# Antibody Fv variants against divalent-cation tolerance protein CutA

The target is divalent-cation tolerance protein CutA from a Gemmatimonadota bacterium.

Target sequence: MGDTGAAADATVVDEGAEVVTVLMTAPGAGAAAEVVGQLVEERLVACGNILPGAVSIYRWEGEVHRDDESVVILKTTRRLLSRVLARAEQLHPYDVPELLVHEVADGAGAYLDWVRRECRPGAGA

Starting Fv, numbered sequentially along each chain: VH: QVQLVQSGAEVKKPGSSVKVSCKASGYTSTKGYIEWVRQAPGQGLEWMGIINSRNGNTDYNQRFKGRVTITADESTSTAYMELSSLRSEDTAVYYCARARGRRKYILGLWGQGTLVTVSS VL: DIVMTQTPLSLSVTPGQPASISCRSSQSVLSEFGTNNLHWYLQKPGQSPQLLIYEGTKRFSGVPDRFSGSGSGTDFTLKISRVEAEDVGVYYCMQTFQFPHTFGQGTKLEIK

Modelled complex:
């Protein structure tokens, strides 16, 4: 039996605690705030930054559209990511919401620690 | 052309069931939210229920007390509404509807309606 | 269930004149951060309903600018600035704030 377990015990890396961001768009700051607020309340994300004033140009069902949108940056942990994506889809006013995950290569340690502490949903949440 | 095309009119006896189909064509599909609404002769619109076909989740108007089942078949872009234990009061035009834009529940696309007549 | 009450239930309007239809909900349909979950539909004779106004004030694609929506929370109004013959039919408001979704009773608009 390889002794990789003993070596890992000295330097255990919890990849589930890695901070990730999720880029989301919403049909205005109000809708964005509803989704972000619920995710924070459920402790699935530590925060979400809402950046109003985006103009989105896209093709949908064969036609080109122009909408005013807000861009959201959610902060969470890898452990919660699948739950965050599923819950955001449920809460989101769009049928197919933009939810794009980005890795965080590095960050200020105290901030990253804060994200990890806040991302602690209750049992069964 | 973007359309929801429903199955044809039906005449049913009390106590039987009816299953109405709703097929998407053109640049649309039945993926996501499909809602069902009925309208008895000379009456207003009555919401029956909804399916999210991506996950199969449904919600029904409690007035139907489990007589309504809404399903979807992604492979054929077709949604279905089945109403069981039919009564004469179920005589109505039945509509399927969905969003035309990206937002849920904003019913920009409607089927042509299916008349279901329940008589003895 | 949220009850939607429309007034009047019937309108007879001379062509070119304005029309106004009220929709009142039994509880607010305004989301916490400002979205009114209230929509207006027209059902022309013999046709399926068609969307006119969504989220209280927004015109759906292809809807003439003589149609406008206003209001918030519990009280909403649909206005037609100059009624045309093609506007004949039954107008419905609909809330989508919560399940079950509910419609008003309808307002029949006729040309006199």

All structures and outcomes here are computed predictions of the binding interface, not measurements.

## CDR-L1 and VH position 104

The first candidate carries VL F33L in CDR-L1. Predicted binding is reduced relative to the starting design. VL Phe33 lies against target Gly30, Ala33 and Glu34 in a helical stretch, and its backbone hydrogen-bonds to Glu34. With leucine the Fv cannot be placed reliably, so the new contacts are unknown. The substitution is dropped.

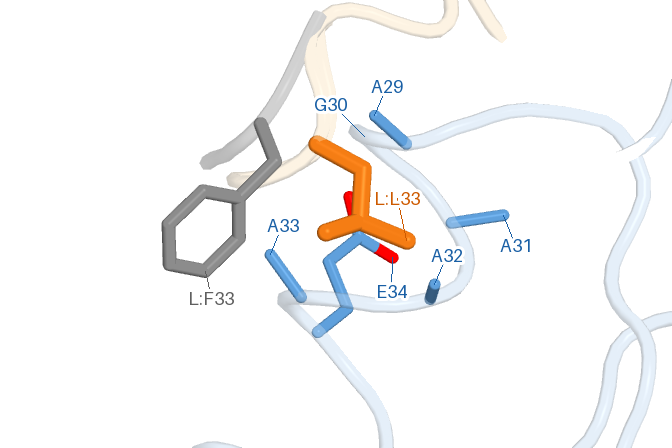
VL F33L, overlaid on the earlier pose near target Gly30, Ala33 and Glu34, with the old side chain gray, the new one orange and target residues blue. These views use one predicted model apiece and draw its polar contacts as dashes; the text follows the consensus of the predictions, so the two can differ.

The next candidate makes VH K104L in CDR-H3, and the modelled interface deteriorates. VH Lys104 hydrogen-bonds to the backbone of target Gln90 and His92, pairs backbone to backbone with Pro93, and rests on Pro93 and Tyr94. The leucine variant has no dependable pose. A plausible reason is that lysine's ammonium group can donate hydrogen bonds to exposed carbonyls where the target helix ends, which leucine's side chain cannot do. Lysine stays.

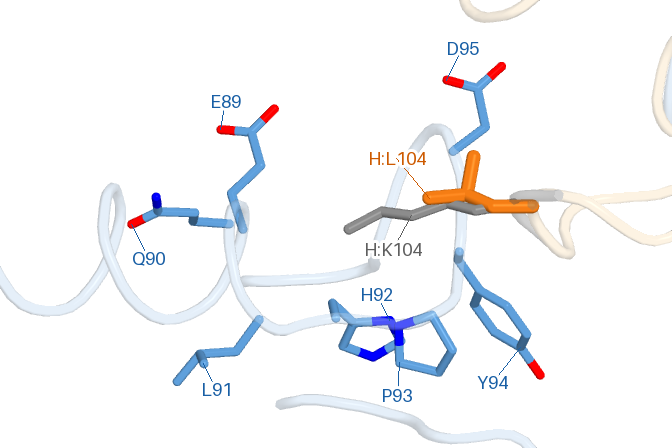
VH K104L beside target Gln90, His92, Pro93 and Tyr94.

VL F33G removes the side chain at this CDR-L1 position. Predicted binding is improved, making this the best design so far. Glycine keeps the backbone hydrogen bond to target Glu34, although the ring's packing is gone and VL Ser31 loses its own bond to Glu34. Lost contacts do not explain a gain; glycine may let the loop sit more comfortably against the helix.

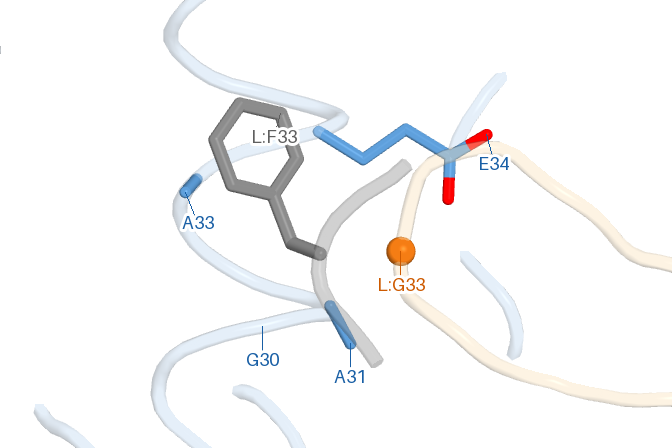
VL F33G beside target Gly30, Ala33 and Glu34.

## The loops around target Trp60, Glu61 and Asp95

One candidate combines VH Y27L/R102I with VL E32K. The modelled interface deteriorates, and none of them is kept. In CDR-H1, VH Tyr27 lies against target Glu61 and Gly62, whereas leucine finds no lasting contact. In CDR-H3, VH Ile102 retains arginine's packing with target Tyr58 and Tyr94 and its backbone bond to Asp95, and adds Trp60, but gives up the salt bridges to Asp67 and Glu69. VL position 32 touches target Glu34 with either side chain. Nearby, VH Gly101 gains a backbone hydrogen bond to target Trp60, and VH Arg100 loses its salt bridge to Glu61. Lost charge pairing may contribute, but no single substitution can be blamed.

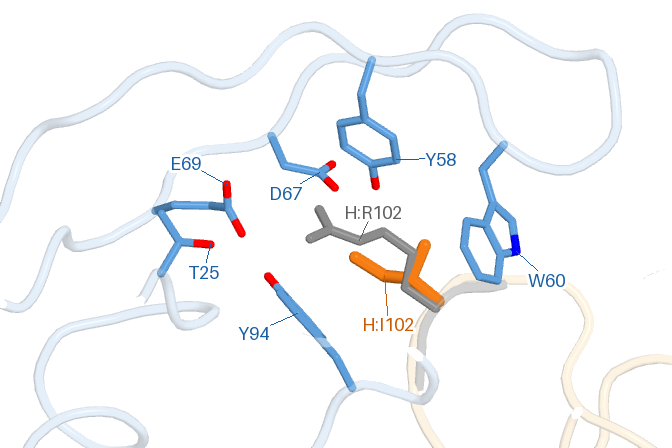
VH R102I among target Tyr58, Trp60, Asp67, Glu69 and Tyr94.

With VH R100K in CDR-H3, predicted binding is essentially unchanged. VH Arg100 forms a salt bridge with target Glu61, while the shorter lysine only grazes that residue. This suggests that the bridge adds little. The best design so far keeps arginine.

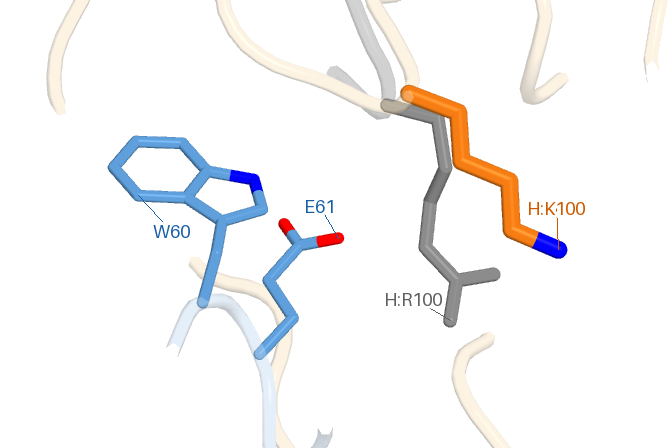
VH R100K near target Trp60 and Glu61.

VH R54Y/G101F/K104L alters CDR-H2 and CDR-H3 together, and predicted binding is greatly reduced. Beforehand, VH Arg54 lightly touches target Asp95 and Val96, VH Gly101 brushes Trp60, and VH Lys104 hydrogen-bonds to the backbone of Glu89, Gln90 and His92. The variant's placement is too uncertain to assign contacts. K104L is unfavorable alone and probably contributes here, while the effects of the new aromatic rings cannot be separated. The set is discarded.

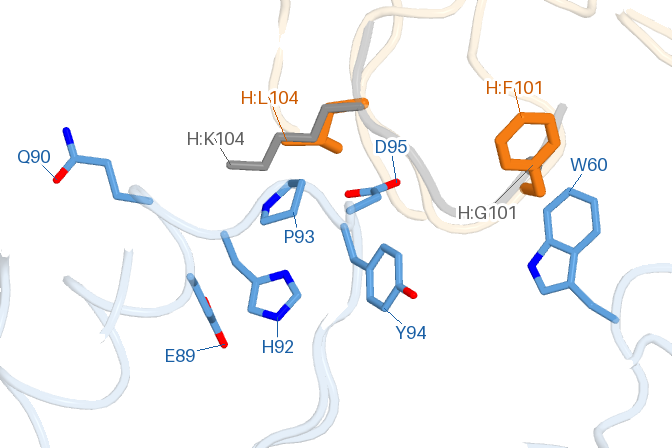
VH G101F/K104L, overlaid on the earlier pose, with target Trp60, Gln90, His92 and Tyr94.

Under VH K31A/Y33K/K104Y, the modelled interface deteriorates sharply. VH Lys31 and Tyr33 in CDR-H1 have only marginal contact with target Asp95, whereas VH Lys104 is closely engaged with the target backbone. No reliable pose emerges for the variant. Losing Lys104 is again a likely cause, though this candidate does not isolate it, and all three substitutions are dropped.

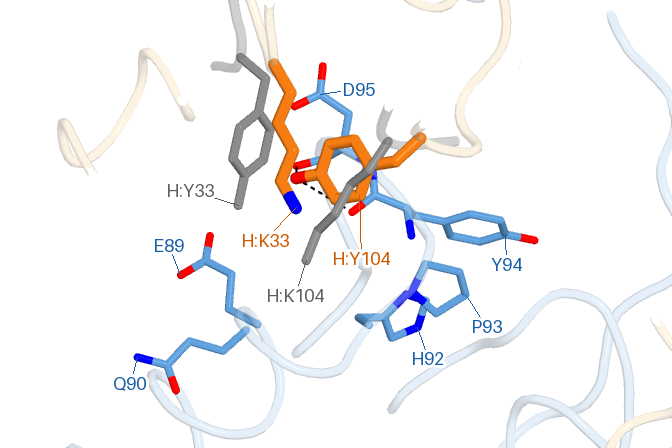
VH Y33K/K104Y with target Glu89, Gln90, His92 and Asp95.

VH T28L/K31L/A99E changes CDR-H1 and CDR-H3. The modelled interface improves, and all three join VL F33G in the best design so far. VH Leu28 trades threonine's hydrogen bond to target Glu61 for packing, and VH Leu31 loses lysine's faint contact with Asp95. VH Glu99 reaches target Asp95, where alanine had no steady contact, although this brings like charges together. Elsewhere, VH Arg54 gains a hydrogen bond to the Asp95 backbone, and VL Ser31 regains its bond to target Glu34. These indirect gains may outweigh the repulsion, but the credit belongs to the set as a whole.

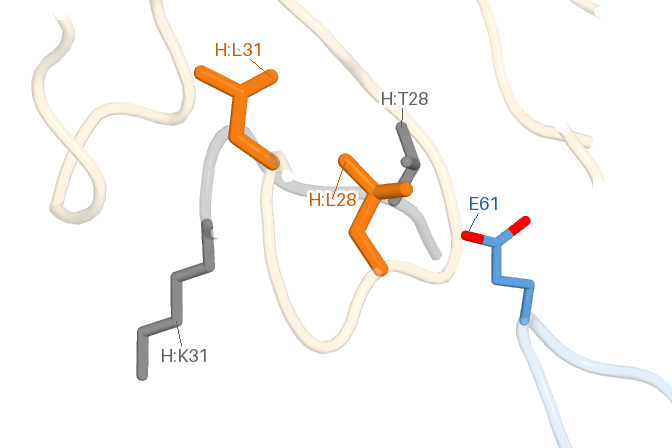
VH T28L/K31L with target Glu61.

## The middle of CDR-H3

When VH R102I is made alone, predicted binding is reduced. Both side chains lie against target Tyr58, Trp60 and Tyr94, and both residues make the backbone bond to Asp95. Only arginine forms the salt bridge to target Glu69, and the variant also loses the packing of VH Lys104 against Asp95. The site appears to favor a long side chain that crosses the aromatic rings and ends in a positive charge. Arginine is retained.

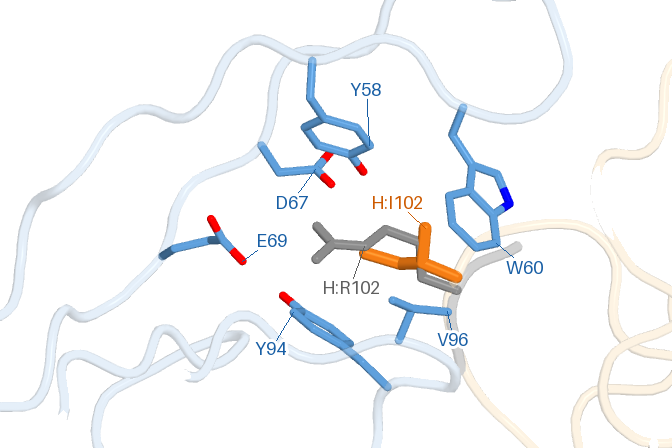
VH R102I with target Tyr58, Trp60, Glu69 and Tyr94.

VH R100K is tried again, now next to VH Glu99. Predicted binding is improved, and the substitution is carried forward. In this background arginine only skims target Glu61, and lysine has no persistent target contact, so the contacts do not explain the gain. The contrast with the earlier neutral result suggests that the effect depends on the surrounding residues.

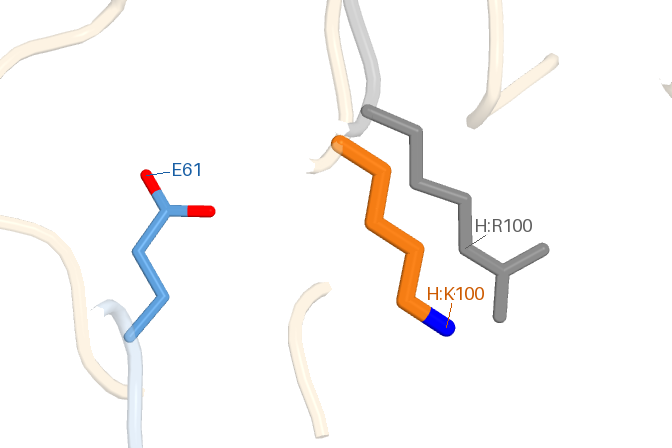
VH R100K near target Glu61.

Placing histidine in CDR-H3 with VH R102H makes the modelled interface deteriorate markedly. Histidine preserves the contacts with target Tyr58, Trp60 and Tyr94 and the backbone bond to Asp95, but the Glu69 salt bridge disappears. Being shorter and mostly uncharged at neutral pH, it is probably a poor partner for that carboxylate. It is not kept.

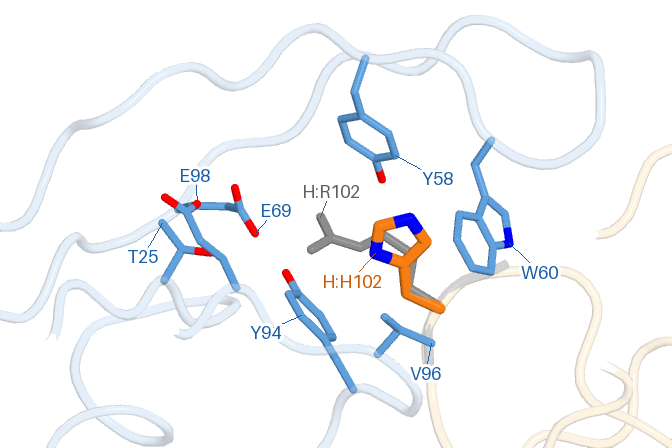
VH R102H among target Tyr58, Trp60, Glu69 and Tyr94.

## The target's aromatic patch and Glu34 helix

VH S29Y in CDR-H1 leaves predicted binding about the same. Serine scarcely reaches target Trp60, while tyrosine settles against both Trp60 and Glu61. The added contact brings no clear benefit, so the best design so far keeps serine.

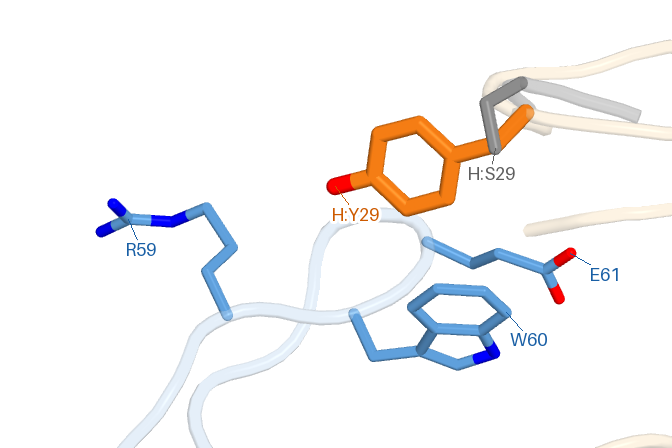
VH S29Y beside target Trp60 and Glu61.

With VL G33K in CDR-L1, predicted binding is strongly reduced. Lysine keeps glycine's backbone hydrogen bond to target Glu34 and adds packing against Ala33 and Glu34, but it forms no salt bridge, and VL Glu32 loses its contact with Glu34. Glycine stays, having fared better than the other residues tried here, perhaps because side chains disturb the loop's fit. Size alone is not the explanation, since leucine fares worse than the larger phenylalanine.

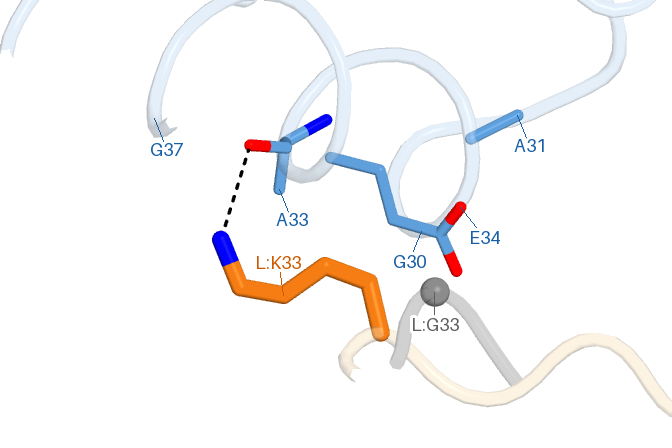
VL G33K beside target Gly30, Ala33 and Glu34.

VH R102W puts a large aromatic ring into CDR-H3. The modelled interface deteriorates severely, and arginine remains. Tryptophan touches the same target residues, Tyr58, Trp60 and Tyr94, and holds the backbone bond to Asp95, yet lacks the salt bridge to Glu69. Isoleucine, histidine and tryptophan all share this loss, which suggests that packing cannot stand in for the charge.

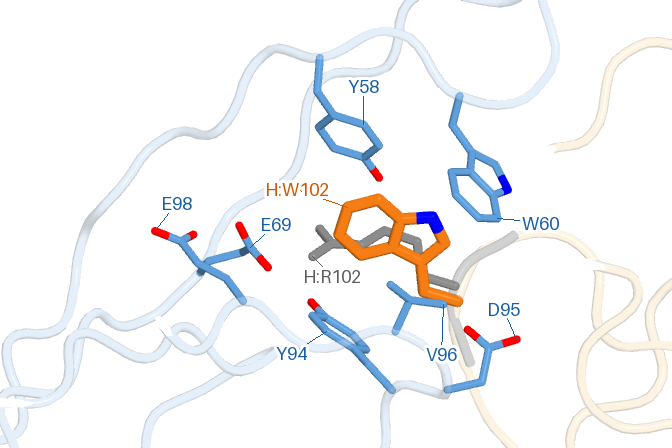
VH R102W among target Tyr58, Trp60, Glu69 and Tyr94.

## The VH loops facing target Glu61 and Asp95

VH Y27L/R54M/G101M changes a residue in each VH CDR, and predicted binding is much reduced. VH Leu27 keeps tyrosine's contact with target Gly62 but not Glu61. VH Met54 merely rests against target Asp95, where arginine makes a salt bridge and a hydrogen bond to the backbone. VH Met101 loses glycine's light touch on Trp60. Elsewhere, VH Arg102 gains a hydrogen bond to target Tyr58, but VH Glu99 comes close to the like-charged Glu61, and VL Glu32 and Gly33 lose their respective packing and hydrogen bond with Glu34. The cost may be spread over several of these changes, and the set is dropped.

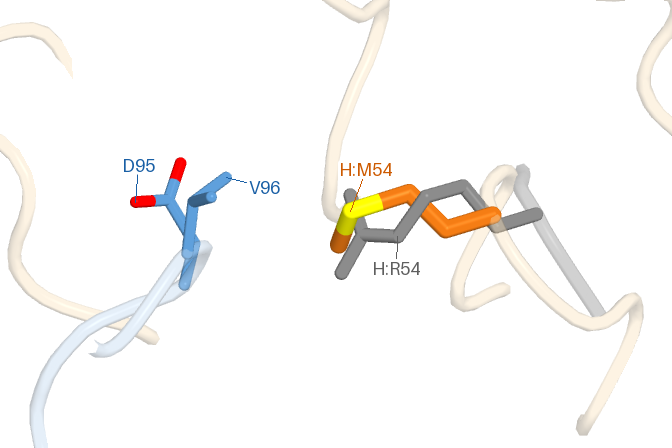
VH R54M beside target Asp95 and Val96.

After VH L28I in CDR-H1, the modelled interface is effectively unchanged. Leucine makes only glancing contact with target Glu61 in the best design so far, while its isomer packs against it more fully. The position seems indifferent to this change in branching, and leucine stays.

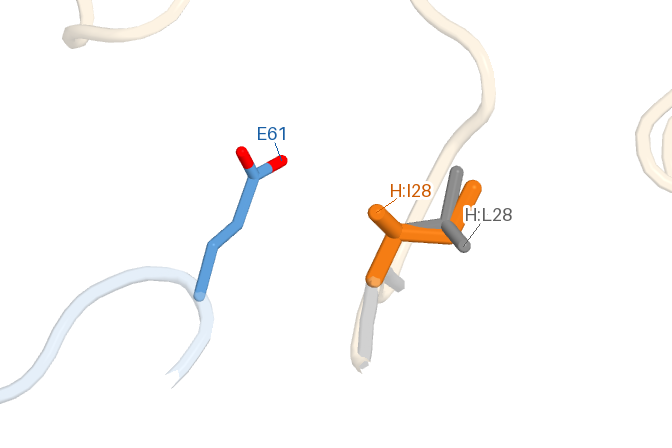
VH L28I beside target Glu61.

VH G32N adds a polar side chain to CDR-H1, and predicted binding is reduced. Asparagine lies against target Asp95, which glycine hardly reaches, but VH Tyr27 loses its contact with Glu61. The new side chain may shift the loop at the expense of existing packing. Glycine is retained.

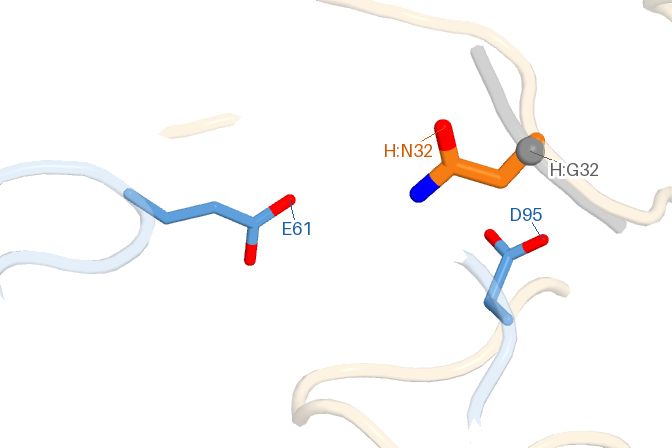
VH G32N with target Glu61 and Asp95.

## The interface as a whole

The best design overall carries VH T28L/K31L/A99E/R100K and VL F33G. Its predicted binding is greatly improved over the starting design, and its interface is modelled with moderate confidence.

Final Fv: VH: QVQLVQSGAEVKKPGSSVKVSCKASGYLSTLGYIEWVRQAPGQGLEWMGIINSRNGNTDYNQRFKGRVTITADESTSTAYMELSSLRSEDTAVYYCAREKGRRKYILGLWGQGTLVTVSS VL: DIVMTQTPLSLSVTPGQPASISCRSSQSVLSEGGTNNLHWYLQKPGQSPQLLIYEGTKRFSGVPDRFSGSGSGTDFTLKISRVEAEDVGVYYCMQTFQFPHTFGQGTKLEIK

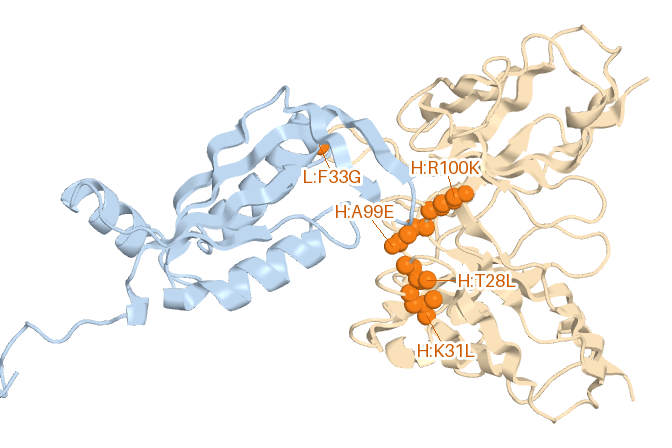
The final complex, with the target pale blue, the Fv pale orange and side chains that differ from the start as orange spheres.

The predictions favor an interface centered on CDR-H3. VH position 102 does best as arginine, which spans target Tyr58, Trp60 and Tyr94 and pairs with Glu69. VH position 104 does best as lysine, which hydrogen-bonds to the backbone of target Glu89, Gln90 and His92. VH Arg103 against target Pro27 and Tyr94, and VH Arg98 paired with Glu61, also form part of the modelled interface, though neither is varied.

Around this core, the predictions support keeping VH Arg54 at target Asp95 and VH Tyr27 at Glu61 and Gly62, with the caveat that both are replaced only in combinations. They favor glycine at VL position 33, where the backbone meets target Glu34, and glycine over asparagine at VH position 32. VH T28L/K31L/A99E is favored as a group, and VH Lys100 only once that group is present. VH positions 28 and 29 tolerate isoleucine and tyrosine, respectively, without clear gain.

The predictions disfavor uncharged replacements for VH Arg102 or Lys104, and they disfavor added side chains that gain local packing while a neighboring residue loses contact with the target.